Reading mutations in a minibinder against a cellobiose-specific IIB protein

The target is the cellobiose-specific IIB component of a Bacillaceae phosphotransferase system (PTS): MKRILLACSAGMSTSMVVSKMKKAAETLGEEYYIYAIPEGAIEEELQAHHDEVVVIMLGPQVRFARRATEKRAAPYGIPVDVMDVRLYGTADGEKLLQKALQLAKQRQ

The starting design is a minibinder of 69 residues: NIKNIIYKLAEIIMSIQDKIQERIKELEKEQKENGTKKYDKEIKRLKKILKILAKIFSKILDPLMELAQ

The two are predicted to dock like this:
Amino acid sequence: MKRILLACSAGMSTSMVVSKMKKAAETLGEEYYIYAIPEGAIEEELQAHHDEVVVIMLGPQVRFARRATEKRAAPYGIPVDVMDVRLYGTADGEKLLQKALQLAKQRQ
Amino acid sequence: NIKNIIYKLAEIIMSIQDKIQERIKELEKEQKENGTKKYDKEIKRLKKILKILAKIFSKILDPLMELAQ
């Protein structure tokens, strides 16, 4: 199953974003494992699941980690982006999923 | 209104993080160009501040953003 990896600091908005993105994916009939981890856990997650992860979406509060995350993901061809703060704060799962899938398709 | 204030505060925190990241990049460049490690403590401290700001965002602004929608 393909994975959409969200990475944030800990927070309730992150779980709401995951829930709304899952609902949007169900509406599209798309099968993705959508989940969130702490930003510091990205390297270990990629070591275990890089062949399943198709995109990494960073929360706005950890946007400083974009460069380091891109370097860690580059050997696997996994695109990285930072979630827009307003889409994140309103938990706009449809637009966030659309952006994630657009980036994932660029991988291929 | 209250929604605008919450997002303004988020943008301020992110702007401060951006300036700190720019400063880290400047210090890393100077260390590389001059073959020095004299800024290692300052860089470590600045990286710690970035993480503290991320925690402030998550603990204070994330709940406020959720309540404001």
């Amino acid at each position: 199953m393909k994975r959409i990896l969200l990475a944030c600091s800990a927070g309730m908005s992150t779980s709401m974003v995951v829930s709304k993105m899952k609902k949007a994916a169900e509406t599209l009939g798309e099968e993705y494992y959508i989940y969130a981890i702490p930003e510091g856990a990205i390297e270990e997650e990629l070591q275990a699941h890089h062949d399943e992860v198709v995109v990494i979406m960073l929360g706005p509060q950890v946007r400083f980690a974009r460069r380091a995350t891109e370097k860690r993901a580059a050997p696997y061809g996994i695109p990285v982006d930072v979630m827009d703060v307003r889409l994140y704060g309103t938990a706009d799962g449809e637009k966030l999923l659309q952006k994630a899938l657009q980036l994932a398709k660029q991988r291929q | 209104n209250i929604k605008n204030i919450i997002y303004k505060l988020a943008e301020i925190i992110m702007s401060i993080q951006d300036k700190i990241q720019e400063r880290i990049k400047e210090l890393e460049k100077e260390q590389k160009e001059n073959g020095t490690k004299k800024y290692d403590k300052e860089i470590k401290r600045l990286k710690k501040i970035l993480k503290i700001l991320a925690k402030i965002f998550s603990k204070i602004l994330d709940p406020l953003m959720e309540l404001a929608q």

Two binder helices lie across a site that includes the target's P60 and Q61 loop, the aromatic F64, the positively charged R63 and R67, and a helical stretch from V85 to T90. Nothing here is measured in a laboratory: every structure and outcome is computed. Each variant is made from, and compared with, the best design so far, called the reference. Mutations always refer to the binder.

Problem: True or false: K25E/F57K changes predicted binding very little.

Solution: False; predicted binding deteriorates sharply. In the reference, binder K25 sits near the like charge of target R67, and binder F57 rests against target P60 and Q61. The variant cannot be placed reliably on the target. Putting a charge where an aromatic ring packed may be costly, but this pair alone cannot separate the two mutations. The starting design stays.

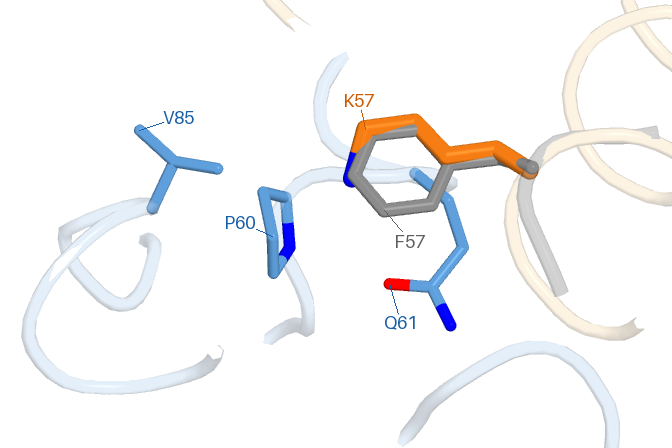
F57K laid onto the earlier pose, with the old side chain gray, the new one orange, and target P60, Q61 and V85 blue. These views use one predicted model apiece and draw its polar contacts as dashes; a bond that most other predictions lack is treated as absent in the text.

Problem: Can I order E11V without worrying about losing predicted binding?

Solution: No, binding is expected to drop steeply. E11, on the binder's first helix, forms a salt bridge with target R86, whereas valine finds no lasting partner. A new backbone hydrogen bond from binder A54 to target S9 apparently cannot replace the charge pair, so E11 stays.

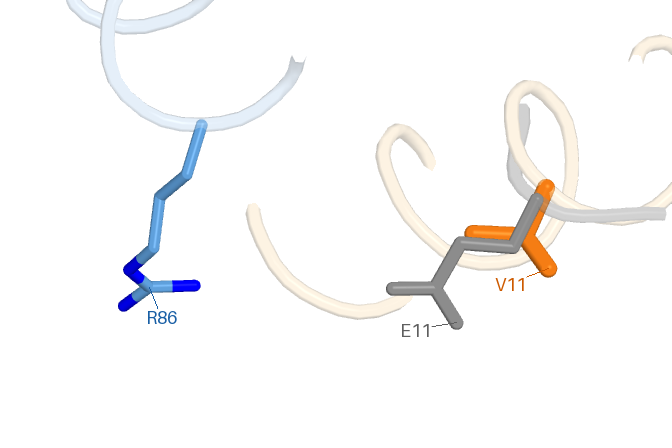
E11V beside target R86.

Problem: How does E66G compare with the reference in predicted affinity?

Solution: It falls far short and is discarded. E66, on the binder's second helix, only grazes target S13 and M16, and glycine grazes just S13. Among other shifts, binder Y7 loses its packing on target V85, while binder Q69 gains a hydrogen bond to the backbone of target G89. These changes hardly explain so large a loss; glycine may destabilize the helix.

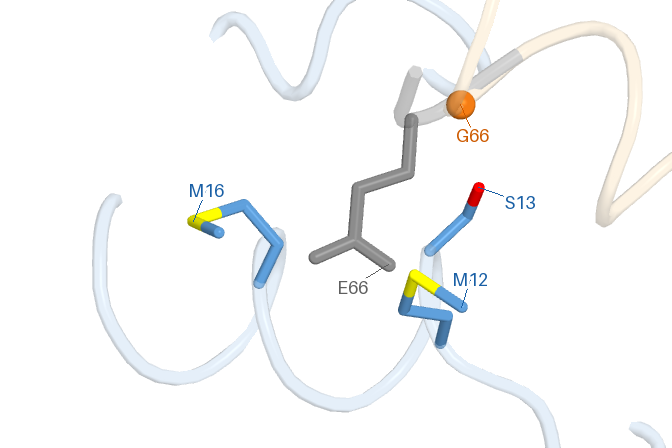
E66G with target M12, S13 and M16.

Problem: Is Q17N predicted to strengthen or weaken binding?

Solution: It is predicted to weaken it greatly. Q17, on the binder's first helix, hydrogen bonds to the backbone of target Q61 and lies against target F64. Asparagine keeps the amide but is one carbon shorter, and no trustworthy binding arrangement emerges. Reach probably matters here, and Q17 is retained.

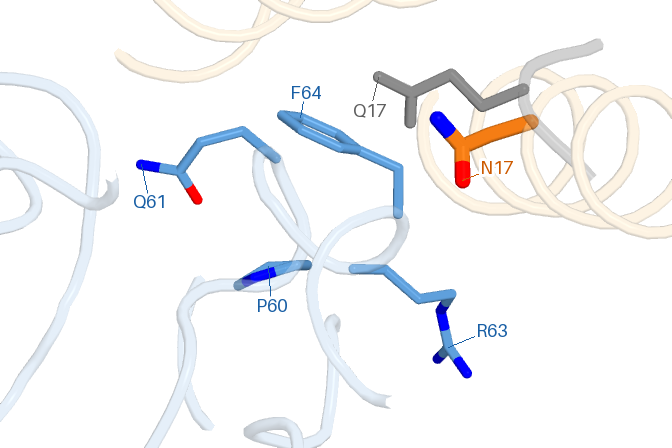
Q17N with target P60, Q61, R63 and F64.

Problem: I'm worried K25E by itself might wreck predicted binding. Should I be?

Solution: No, it is expected to enhance it. On the first helix, a likely repulsion from target R67 becomes a salt bridge. Binder E11 also gains a salt bridge with target R63, binder D62 gains a hydrogen bond to target S13, and binder Q21 trades its hydrogen bond to the backbone of target F64 for packing on that residue. K25E enters the reference, and its success points to F57K as the source of the earlier pair's loss.

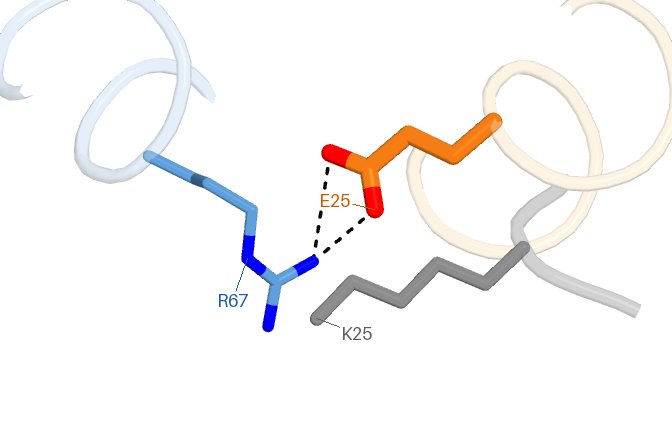
K25E beside target R67.

Problem: Would ordering L50K give me a better predicted binder than I have now?

Solution: No, a much worse one is predicted. L50, on the binder's second helix, packs against target F64, and with lysine the position of the binder becomes uncertain. That ring seems to need a nonpolar neighbor, so leucine stays.

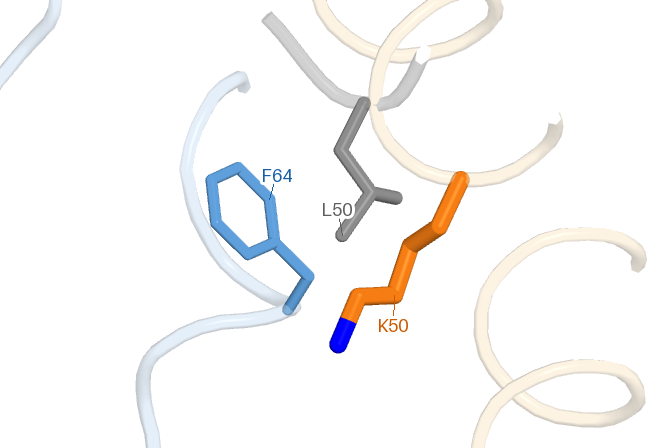
L50K beside target F64.

Problem: True or false: Q17K makes little difference to modelled binding.

Solution: False; modelled binding deteriorates badly, and the reference stands. Glutamine's contacts with target Q61 and F64 give way to a complex too uncertain to interpret. Since both a shorter amide and a longer, charged side chain fare poorly, this position appears to need glutamine's particular length and hydrogen bonding.

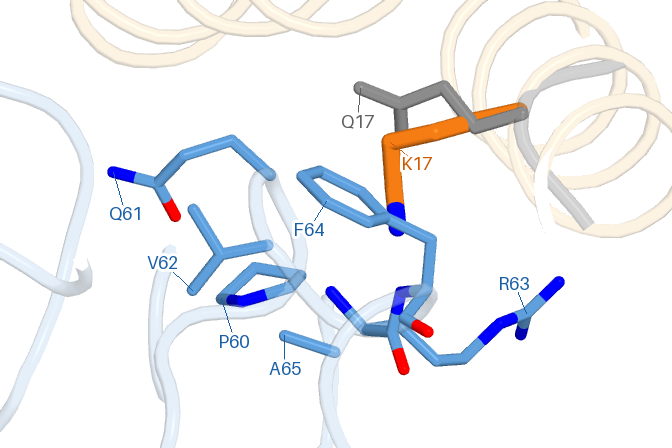
Q17K laid onto the earlier pose, with target residues P60 through A65.

Problem: Can I order S15L and expect to keep binding?

Solution: Yes, predicted binding holds about steady. Serine and leucine at this first-helix position both merely brush target R63, so the added bulk seems to find little use. Binder D62 loses its hydrogen bond to target S13 at no evident cost. The mutation is not carried forward.

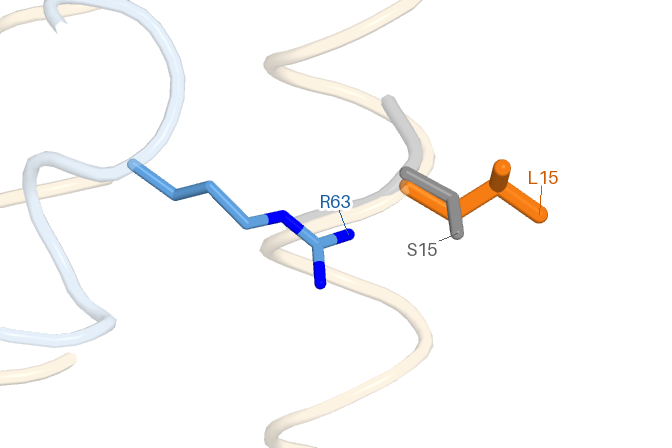
S15L beside target R63.

Problem: How does the computed affinity of Y7H compare with that of the reference?

Solution: It falls short. Y7, on the binder's first helix, covers target V85 and R86, while the smaller histidine keeps only R86. Binder F57 picks up target V85, but binder D62 loses its hydrogen bond and packing with target Y88. Tyrosine's larger ring probably suits this surface better, and it stays.

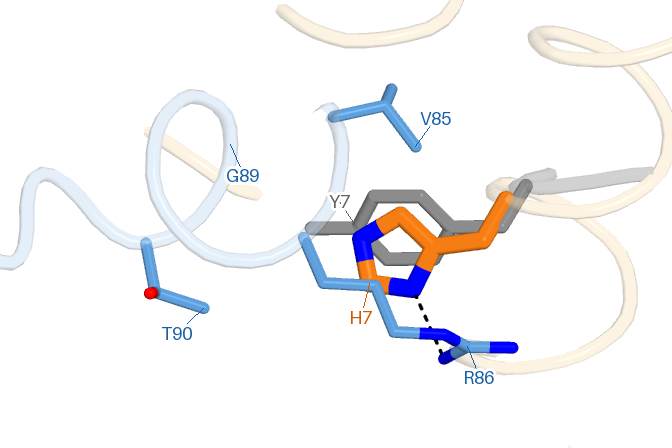
Y7H with target V85, R86, G89 and T90.

Problem: Is D62A predicted to strengthen or weaken binding?

Solution: It is predicted to strengthen it, and joins K25E in the reference. D62, on the binder's second helix, packs against and hydrogen bonds to target S13 and Y88. Alanine scarcely reaches either, but binder F57 now settles against target V85 and Y88. Perhaps partly burying the aspartate's charge costs more than its hydrogen bonds repay.

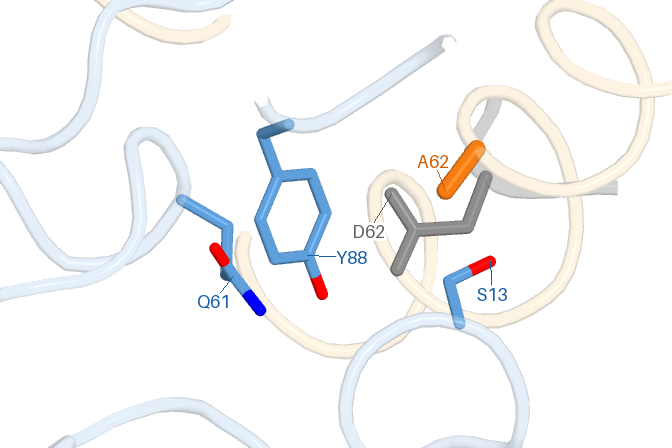
D62A with target S13, Q61 and Y88.

Problem: Should I worry that K8S might ruin predicted binding?

Solution: No, it is predicted to leave binding about the same. Neither lysine nor serine at this first-helix position keeps a contact with the target, which fits the lack of effect. The reference keeps K8.

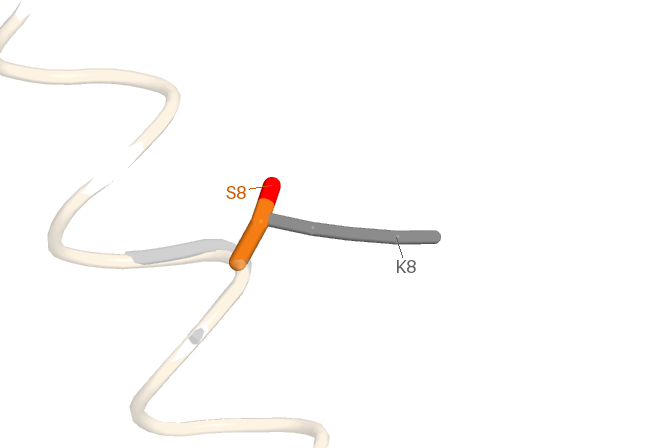
K8S, with no target residue near enough to draw.

Problem: Would E11L give me a better predicted binder?

Solution: No, a worse one is expected. In the current reference, binder E11 pairs with target R63; leucine gives up that salt bridge and only skims target V85. As with valine, a nonpolar side chain seems a poor substitute for an acid near the target's arginines. E11 stays.

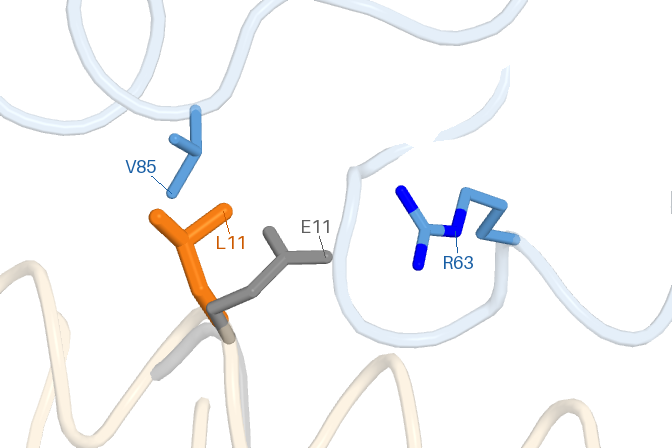
E11L with target R63 and V85.

Problem: True or false: S15N/E66L changes computed binding very little.

Solution: False; computed binding improves. Binder N15 hydrogen bonds to target R63, which serine only brushed. Binder L66 packs against target S13, M16 and T90, where glutamate made only glancing contacts. Binder S58 also gains a hydrogen bond to the backbone of target S9, while binder F57 lets go of target V85 and Y88. Either the polar link or the nonpolar packing could be responsible, so neither mutation gets sole credit. Both enter the reference.

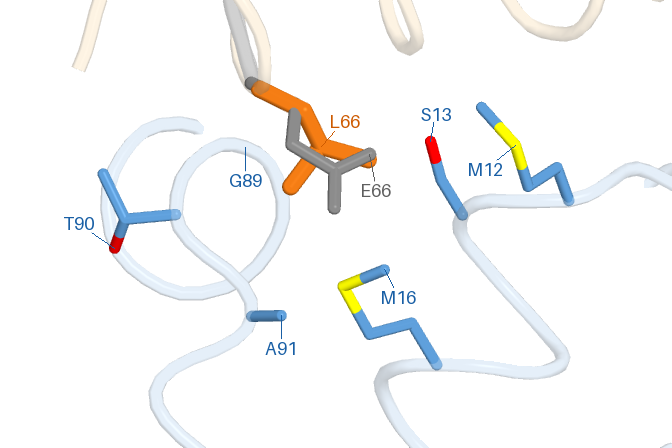
E66L with nearby target residues, including S13, M16 and T90.

Problem: Can I order M65A without risking predicted binding?

Solution: No, a large drop is predicted. M65, on the binder's second helix, lies against target G89, whereas alanine contacts target M12 and S13 instead. Among other rearrangements, binder S58 loses its hydrogen bonds to target S9 and Q61, and binder L66 trades target M16 for M12. The long methionine may hold the helix in position by filling the space over the glycine, and it is retained.

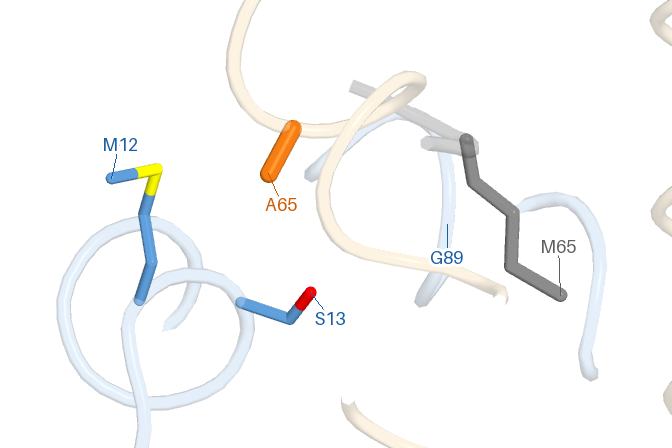
M65A with target M12, S13 and G89, the old binder laid onto the new pose.

Problem: Where does D18M stand against the reference in predicted affinity?

Solution: It falls far below it. D18, on the binder's first helix, forms a salt bridge with target R63. Methionine cannot supply that charge, and the variant has no dependable placement. The charge pair looks like an anchor, and D18 stays.

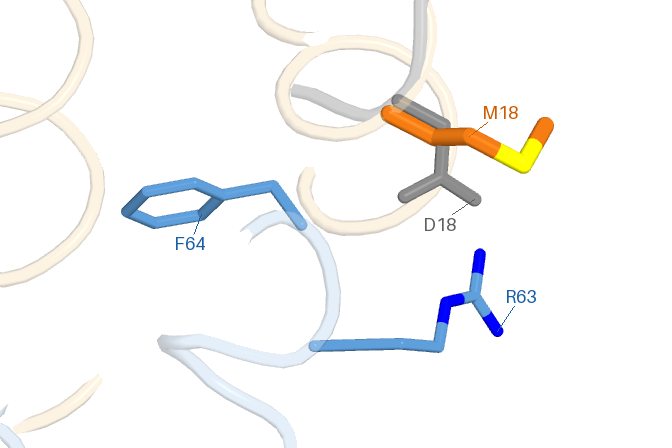
D18M laid onto the earlier pose, with target R63 and F64.

Problem: Is Y7W/A62S predicted to strengthen or weaken binding?

Solution: It is predicted to weaken it, so neither mutation is kept. Binder W7 retains tyrosine's packing on target V85 and R86 and extends to G89 and T90. Binder S62, like alanine, touches the target only lightly, and binder M14 gains packing on target V85. The added contacts do not explain the loss, and neither mutation can be blamed separately.

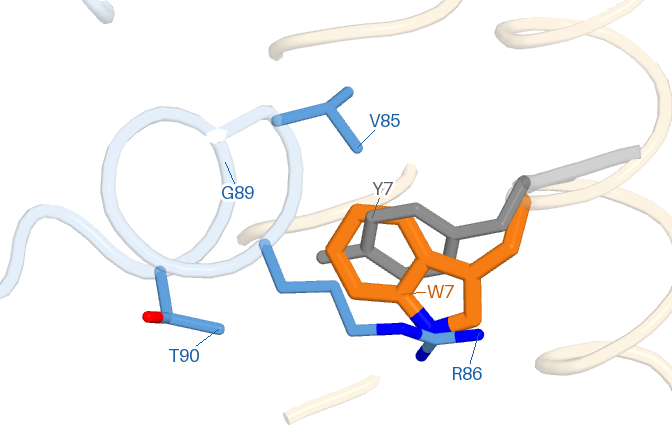
Y7W with target V85, R86, G89 and T90.

The best design overall carries S15N/K25E/D62A/E66L, has a confidently modelled interface, and is predicted to bind far better than the start: NIKNIIYKLAEIIMNIQDKIQERIEELEKEQKENGTKKYDKEIKRLKKILKILAKIFSKILAPLMLLAQ

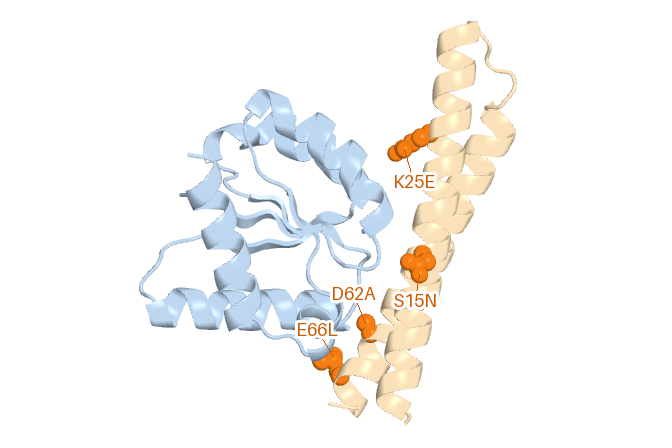
The whole final complex, with the target pale blue, the binder pale orange, and side chains that differ from the start as orange spheres.

Against this target, the predictions favor acidic side chains facing the arginines: binder D18 for target R63 and binder E25 for target R67. They also prefer glutamate to valine or leucine at binder position 11, although its salt bridges vary between models and are not seen in the final one. Around target P60, Q61 and F64, they favor glutamine at binder position 17, supported by the nonpolar binder residues L50 and F57.

Toward the target's V85 to T90 stretch and its S13 and M16, the predictions favor tyrosine at binder position 7, a long methionine at 65 and a small, uncharged alanine at 62. Binder N15 and L66 are favored as a pair. The changes to avoid are lysine in the nonpolar patch, a shorter or positively charged side chain at 17, nonpolar replacements for the acids at 11 and 18, alanine at 65 and glycine at 66.